# Nanobody mutations against a cystatin domain-containing protein

Target, a cystatin domain-containing protein: MATKQKTGGMNEPQKADDEVQGYVDQVKSSVEEAIGRKVEKFEAKLYASQLVNGINYFVKVDTGDGKFVHVRLHKTFQGEVTFNSCQDGKTETEELKYF

Starting nanobody binder, numbered sequentially along the chain: QVQLVESGGALVQPGGSLRLSCAASGFTFSDYDMRWYRQAPGKEREWVAAIRAIDGSTTYEDSVKGRFTISRDDARNTVYLQMNSLKPEDTAVYYCAARYSSEIYYPGSGNRYFHWGQGTQVTVSS

Here is the predicted structure of the unmutated complex.
């Protein structure tokens, strides 16, 4: 069979940790601006990553009241974190997918 | 041109109720999420409530949950804010806003596009 070509796909979601929480905290204000509201709770629950030039992170973030935001951010190999995009109106059980 | 015109602001006693309206024109209303914001004297403008175009789902700032209700009437291109159990801290200029509805929100894309009304004054005082 042909070699399985790794196309830089998103890995399987896993539990967020303090490191990932740190990344989403850096982009919290950008997420709030994008969704048009301030949130008191901003707790990373799950994430997946994708090796690119740096690392893309896709993070399920709990914003309270059973509502979630899926956040995409990029971290350079030097550690610089930037907001890419987000999806609002997500539920707890909704799958964390590439976007 | 896009227009959002708020109405219904008034002076009301604590515990009272008001209904704000925002009439929209100049864009396809059903493609836009509608929102209410408010700005109290000396404070930054803050989000109050939102209603999504795609599914009609609503979200509220914590201090207004259970007291305020946002709704929309796409046939009349109008969004409403029913405000019950009003408190002095609800005193503010209330602004209607429209944002193009999108599955994904980008910092530099059309889904960041906000249209704003000029505001209507709500005063809650004895």
């Amino acid at each position: 069979m042909a070699t399985k070509q790794k196309t830089g796909g998103m890995n399987e979601p896993q539990k967020a940790d303090d490191e990932v929480q740190g990344y989403v905290d850096q982009v919290k204000s950008s997420v709030e601006e994008a969704i048009g509201r301030k949130v008191e709770k901003f707790e990373a629950k799950l994430y997946a990553s994708q090796l690119v030039n740096g690392i893309n992170y896709f993070v399920k973030v709990d914003t309270g009241d059973g509502k979630f935001v899926h956040v995409r951010l990029h971290k350079t190999f030097q550690g610089e974190v930037t907001f890419n995009s987000c999806q609002d109106g997500k539920t707890e059980t909704e799958e964390l997918k590439y976007f | 041109q896009v227009q959002l015109v708020e109405s219904g602001g008034a002076l009301v006693q604590p515990g009272g109720s008001l209904r704000l309206s925002c009439a929209a024109s100049g864009f396809t209303f059903s493609d836009y999420d509608m929102r209410w914001y408010r700005q109290a004297p000396g404070k930054e403008r803050e989000w109050v409530a939102a209603i999504r175009a795609i599914d009609g789902s609503t979200t509220y700032e914590d201090s207004v949950k259970g007291r305020f209700t946002i709704s929309r009437d796409d046939a009349r291109n109008t969004v409403y804010l029913q405000m019950n159990s009003l408190k002095p801290e609800d005193t503010a200029v209330y602004y209607c806003a429209a944002r193009y509805s999108s599955e994904i929100y980008y910092p530099g894309s059309g889904n960041r596009y906000f249209h704003w009304g000029q505001g209507t004054q709500v005063t809650v005082s004895s």

All structures and binding effects here are computed predictions, not laboratory measurements.

## The three CDR loops

Q: Does the binder mutation Tyr105→Trp make it stick better to the target?

A: No, predicted binding is far worse. In CDR3, Tyr105 lies against target Asp88 and shares a backbone hydrogen bond with target Cys86. The variant cannot be placed reliably, perhaps because the larger ring does not fit.

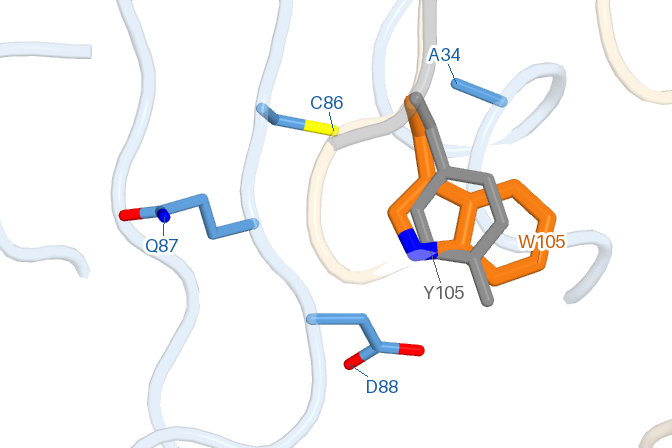
Tyr105→Trp near target Cys86 and Asp88, with the old side chain gray, the new one orange and target residues blue. Throughout, dashed lines are the polar contacts of just the one model drawn; some don't hold up in repeat predictions, and the text doesn't count them.

Q: What would you expect from Arg35→Phe with Thr59→Leu?

A: Expect stronger binding, and both mutations carry forward. In CDR1, Arg35 hydrogen-bonds to the backbone of target Ile35, a residue Phe35 only grazes. In CDR2, Leu59 keeps the contact with target Lys67 and adds target Arg37. CDR3 also gains contacts with the target helix at Glu33, Ala34 and Ile35. Neither mutation can be credited alone.

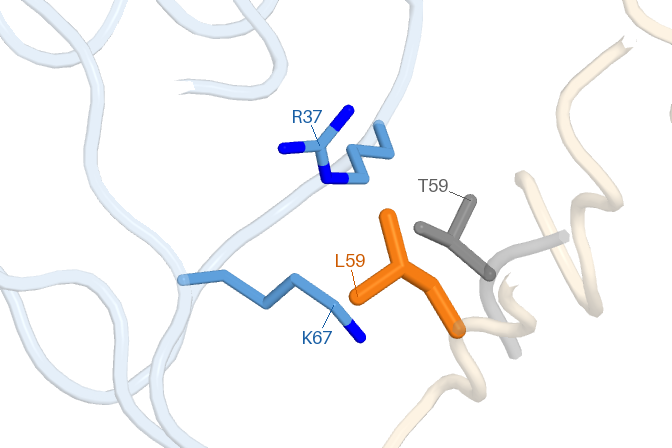
Thr59→Leu beside target Arg37 and Lys67.

Q: Give me a call on Arg99→Ser: keep, cut, or indifferent?

A: Cut; predicted binding worsens sharply. In CDR3, Arg99 hydrogen-bonds to the backbone of target Ala34 and Ile35 and forms a salt bridge with target Asp88. Short, neutral serine probably cannot replace these links, and no dependable pose emerges.

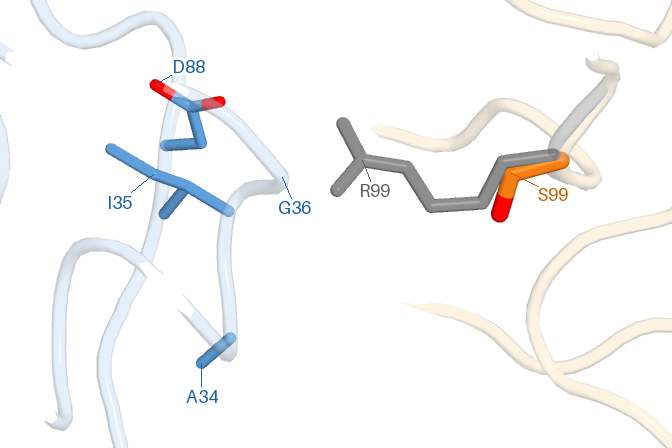
Arg99→Ser laid onto the earlier design's pose, near target Ala34, Ile35 and Asp88.

Q: Does Tyr106→Phe with Gly108→Ser improve the binder's hold?

A: No, modelled binding stays roughly where it was, and neither is kept. Phe106 rests on target Ser85 as tyrosine does, suggesting the hydroxyl matters little. Ser108 loses glycine's backbone hydrogen bond to target Glu33, with no evident net cost in this pair.

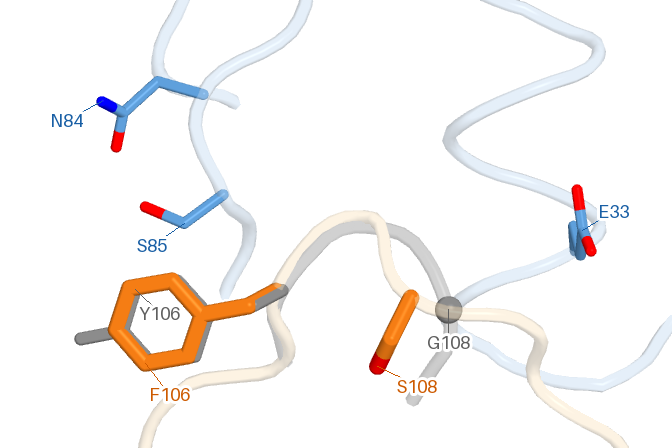
Tyr106→Phe and Gly108→Ser with target Glu33, Asn84 and Ser85.

## CDR2 and CDR3 at the target's loops and helix

Q: What would you expect if Arg52→Tyr were applied?

A: Expect stronger binding; this becomes the best design so far. In CDR2, Arg52 contacts only target Gly89. Tyr52 lies against target Lys67, Asp88 and Gly89 and hydrogen-bonds to target Arg37 and Asp88. A neutral ring with a polar tip plausibly suits this patch of mixed charges.

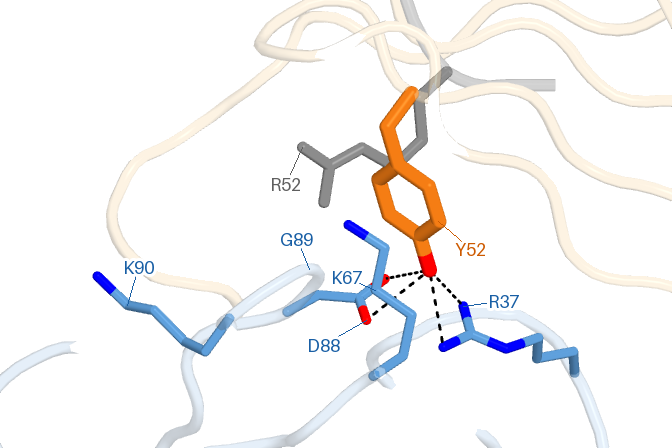
Arg52→Tyr among target Arg37, Lys67, Asp88 and Gly89.

Q: Keep, cut, or indifferent on Gly110→Lys?

A: Keep; predicted binding improves. In CDR3, Gly110 shares a backbone hydrogen bond with target Glu33, whereas Lys110 only brushes that residue. Binder Tyr52 also loses its bond to target Arg37. The contacts do not explain the gain, though longer-range attraction between lysine and glutamate might contribute.

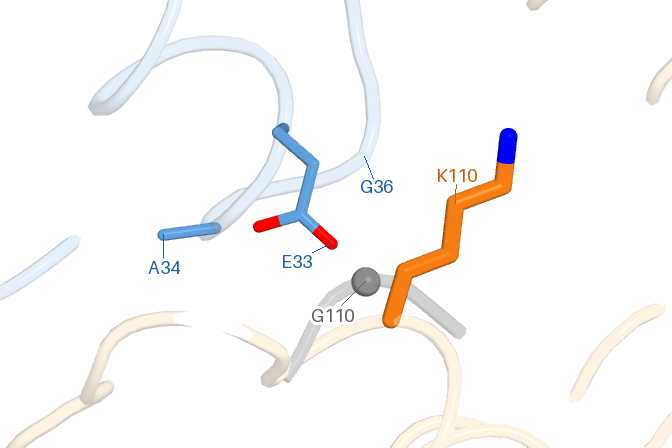
Gly110→Lys near target Glu33, Ala34 and Gly36.

Q: In your view, does Tyr52→Lys make the binder stick better?

A: No, it makes computed binding much worse. Lys52 forms a salt bridge with target Asp88 but gives up the ring's packing, and binder Asp55 and Ser57 both lose their bonds to target Lys67. The new charge pair apparently cannot make up for that network.

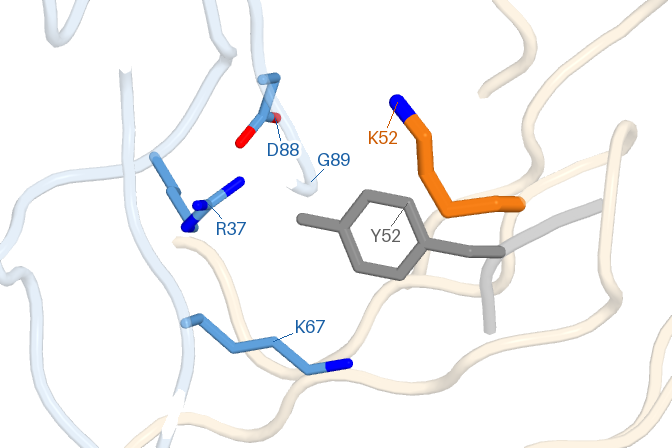
Tyr52→Lys with target Arg37, Lys67, Asp88 and Gly89.

Q: What would you expect from Phe114→Tyr?

A: Expect weaker binding. In CDR3, Phe114 lightly touches target Ile35 and Gly36. Tyr114 adds a hydrogen bond to the backbone of target Ile35, and binder Tyr52 regains its bond to target Arg37. However, the salt bridge from binder Asp55 to target Lys67 disappears, which may outweigh those gains.

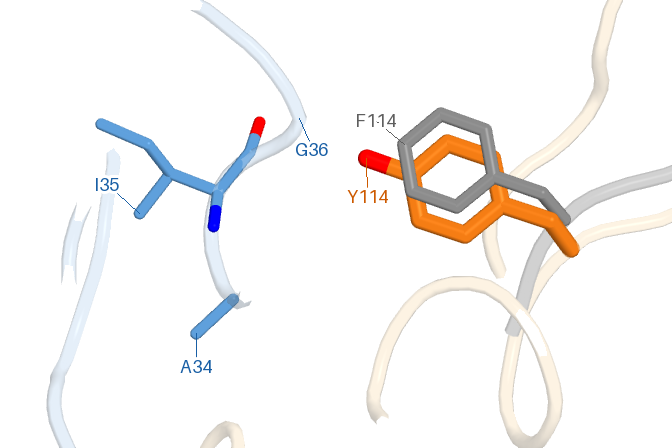
Phe114→Tyr beside target Ala34, Ile35 and Gly36.

Q: What is your call on Tyr52→Ala: keep, cut, or indifferent?

A: Cut; predicted binding falls steeply, with no trustworthy pose. A methyl group presumably cannot cover target Lys67, Asp88 and Gly89 as the ring does, and it offers target Asp88 no hydrogen bond.

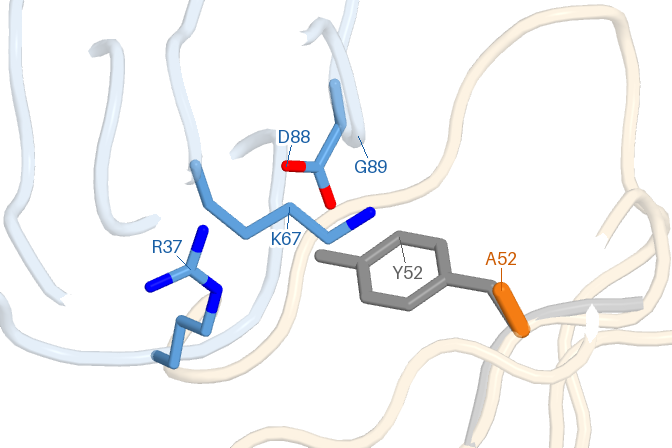
Tyr52→Ala laid onto the earlier design's pose, near target Lys67, Asp88 and Gly89.

## CDR3 along the target's strand and helix

Q: Does Pro107→Lys help the binder hold the target?

A: No, modelled binding is far worse. Both residues rest against target Phe83, but neighbouring binder Gly108 loses its hydrogen bond to target Glu33. Proline restricts the backbone, so it may hold a loop shape that flexible lysine does not.

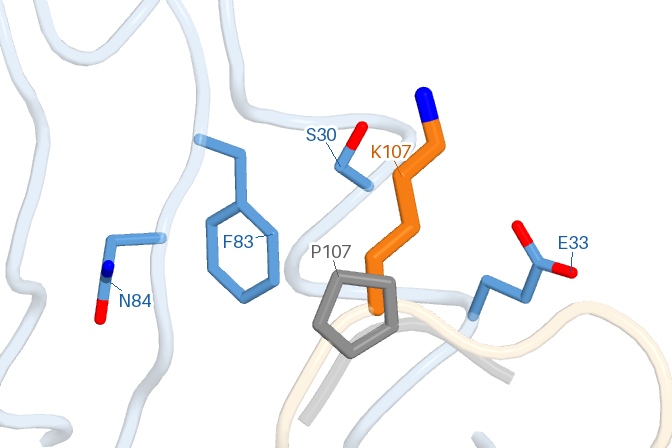
Pro107→Lys near target Glu33, Phe83 and Asn84.

Q: What should you expect from Gly108→Leu?

A: Expect weaker binding. The backbone hydrogen bond to target Glu33 goes, leucine finds no lasting contact, and binder Ser109 leaves target Ala34. Since serine here was tolerated in an earlier pair, leucine's bulk may matter more than the lost bond.

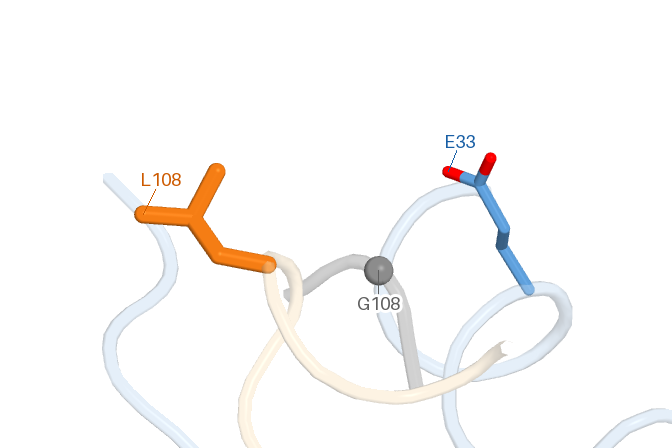
Gly108→Leu beside target Glu33.

Q: Give me a call on Tyr105→Thr: keep, cut, or indifferent?

A: Cut; computed binding worsens. Thr105 keeps the backbone pairing with target Cys86 and adds another hydrogen bond to it, but no longer lies against target Asp88. Binder Glu103, Gly108 and Ser109 lose contacts too, suggesting that the ring helps seat the whole loop.

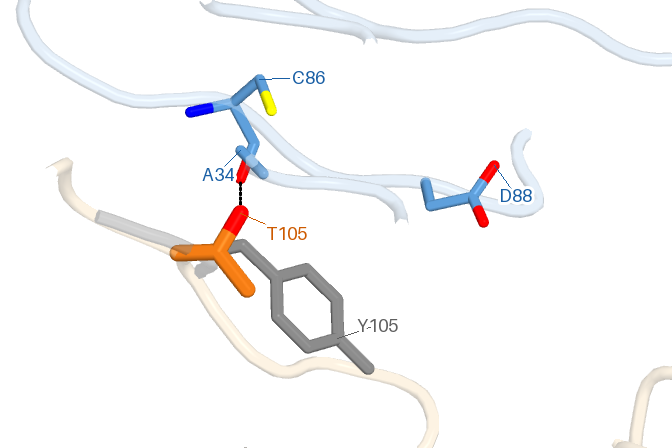
Tyr105→Thr with target Ala34, Cys86 and Asp88.

Q: Would Ile104→Tyr make the binder stick better?

A: No, predicted binding is much worse. Tyr104 keeps isoleucine's contact with target Phe99 and adds target Gln87, yet binder Gly108 and Ser109 lose their hold on the target helix. The larger side chain may shift the loop, though the mixed contact changes do not explain so large a drop.

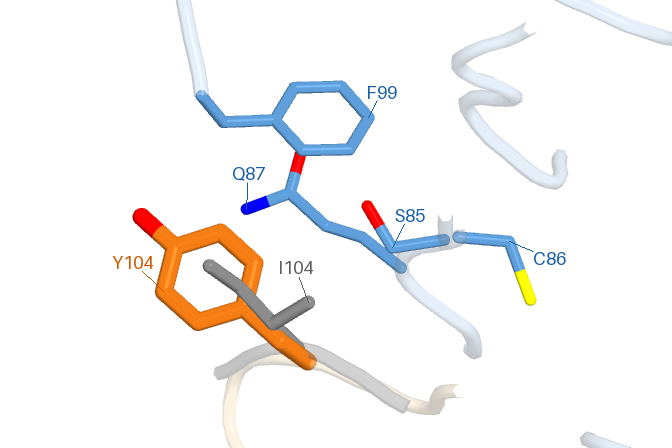
Ile104→Tyr near target Gln87 and Phe99.

## The CDR2 face and the middle of CDR3

Q: What would you expect if Leu59→Thr were applied?

A: Expect stronger binding, so this return to the starting residue joins the best design so far. Leu59 by now touches only target Lys67. Thr59 meets target Arg37 and Asp65 and hydrogen-bonds to the latter. Binder Trp47, Tyr52 and Tyr60 gain contacts with target Lys38, Arg37 and Asp65, respectively. A small polar residue seems to suit this charged surface. The earlier paired gain may therefore have come from Phe35, but the surrounding sequence has since changed.

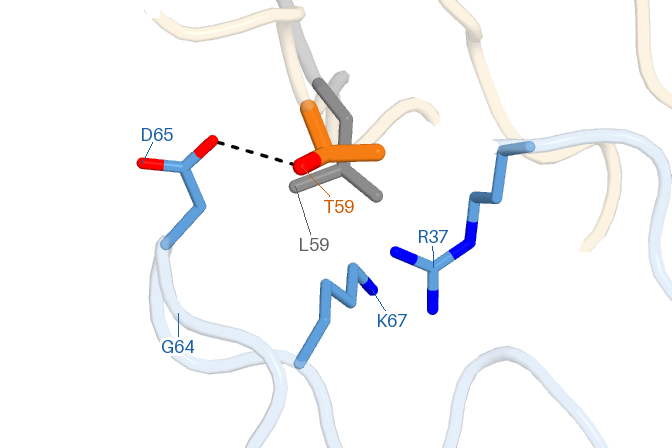
Leu59→Thr among target Arg37, Asp65 and Lys67.

Q: Keep, cut, or indifferent on Ser57→Thr with Tyr105→Phe?

A: Cut; modelled binding worsens greatly. Ser57 hydrogen-bonds to target Lys67, which Thr57 scarcely reaches, and binder Thr59 loses its bond to target Asp65. Phe105 retains tyrosine's contacts with target Ala34, Cys86 and Asp88. The losses cluster around CDR2, but the two mutations' effects cannot be separated.

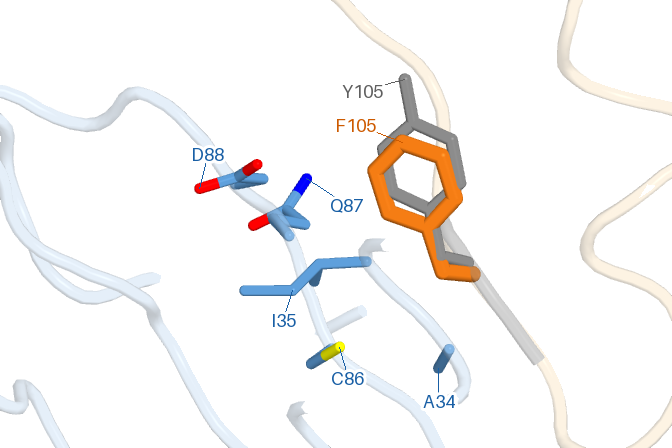
Tyr105→Phe with target Ala34, Cys86 and Asp88.

Q: Does Asp55→Asn with Ser109→Thr strengthen binding?

A: No, it makes predicted binding worse. Neutral Asn55 loses the salt bridge with target Lys67, and Thr109 loses serine's contact with target Ala34. Binder Gly108 also lets go of target Glu33. Either mutation, or both, could be responsible.

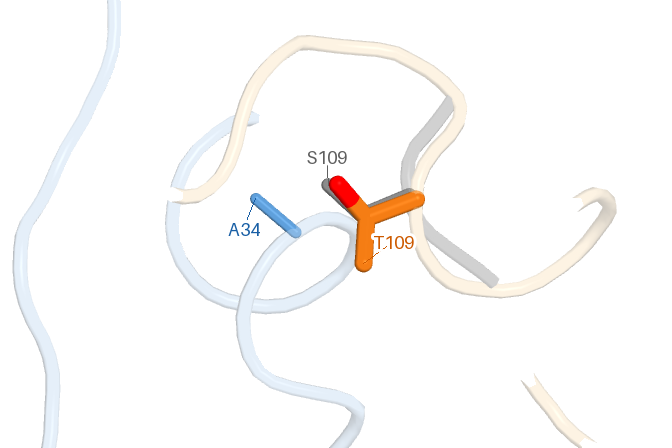
Ser109→Thr beside target Ala34.

Q: What would you expect from Tyr52→Lys now that binder Thr59 is restored?

A: Expect far weaker binding. Tyr52 here bonds to target Arg37 and Asp88 while covering target Lys67 and Gly89, and the lysine variant has no reliable pose. Losing the ring and placing a positive charge near two others probably both count against it.

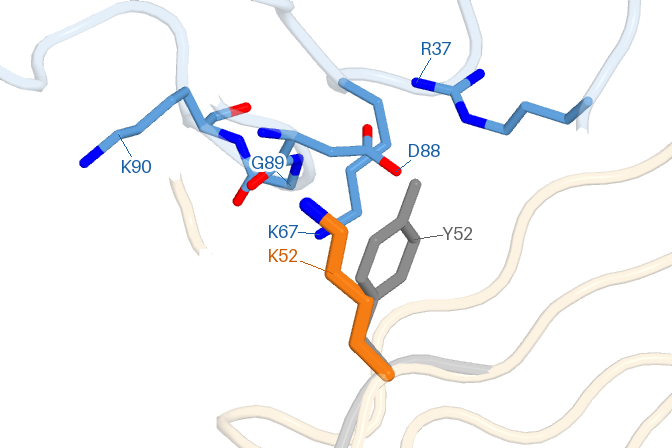
Tyr52→Lys laid onto the earlier design's pose, near target Arg37, Lys67 and Asp88.

Q: What is your call on Ile104→Arg with Gly108→Ser: keep, cut, or indifferent?

A: Cut; computed binding drops sharply. Ile104 rests on target Phe99 and Gly108 bonds to target Glu33, but the variant cannot be positioned with confidence. Arginine at a hydrophobic contact is the likelier cause, given the earlier tolerance of Ser108, although neither is tested alone.

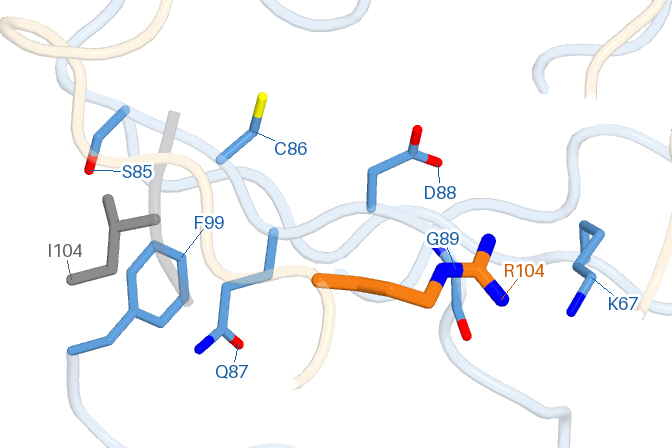
Ile104→Arg laid onto the earlier design's pose, near target Gln87 and Phe99.

## The whole interface

The best design overall carries Arg35→Phe, Arg52→Tyr and Gly110→Lys. It has a confidently modelled interface and is predicted to bind far better than the start.

Final sequence: QVQLVESGGALVQPGGSLRLSCAASGFTFSDYDMFWYRQAPGKEREWVAAIYAIDGSTTYEDSVKGRFTISRDDARNTVYLQMNSLKPEDTAVYYCAARYSSEIYYPGSKNRYFHWGQGTQVTVSS

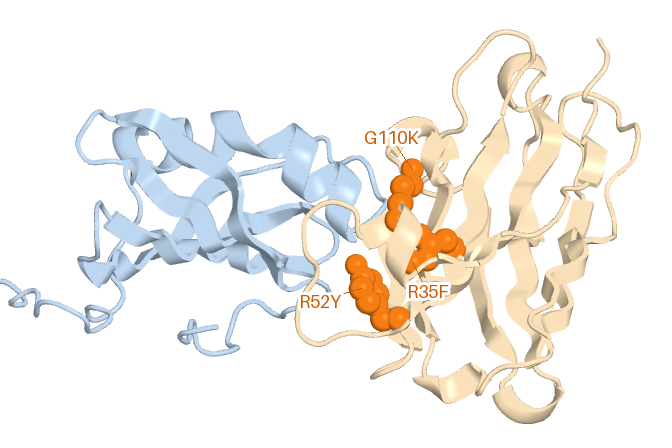
The final complex, with the target pale blue, the binder pale orange and side chains that differ from the start as orange spheres.

In CDR2, the predictions favor a hydrogen-bonding aromatic, Tyr52, among target Arg37, Lys67, Asp88 and Gly89, and small, polar Thr59 beside target Asp65. They also support keeping acidic Asp55 and small Ser57 as partners for target Lys67, though these change only in paired variants.

In CDR3, they favor long, positive Arg99 linking the target helix to target Asp88, aliphatic Ile104 on target Phe99, Tyr105 along target Cys86 and Asp88, rigid Pro107 on target Phe83, and a small residue at 108. Lys110 is favored despite little direct contact, while the case for Phe35 in CDR1 remains indirect.

The predictions disfavor lysine or alanine at binder position 52, serine at 99, tyrosine and probably arginine at 104, tryptophan or threonine at 105, lysine at 107, leucine at 108 and tyrosine at 114. Across these variants, they tend to favor preserving packing and the neighbouring polar network over adding a hydrogen bond or salt bridge at their expense.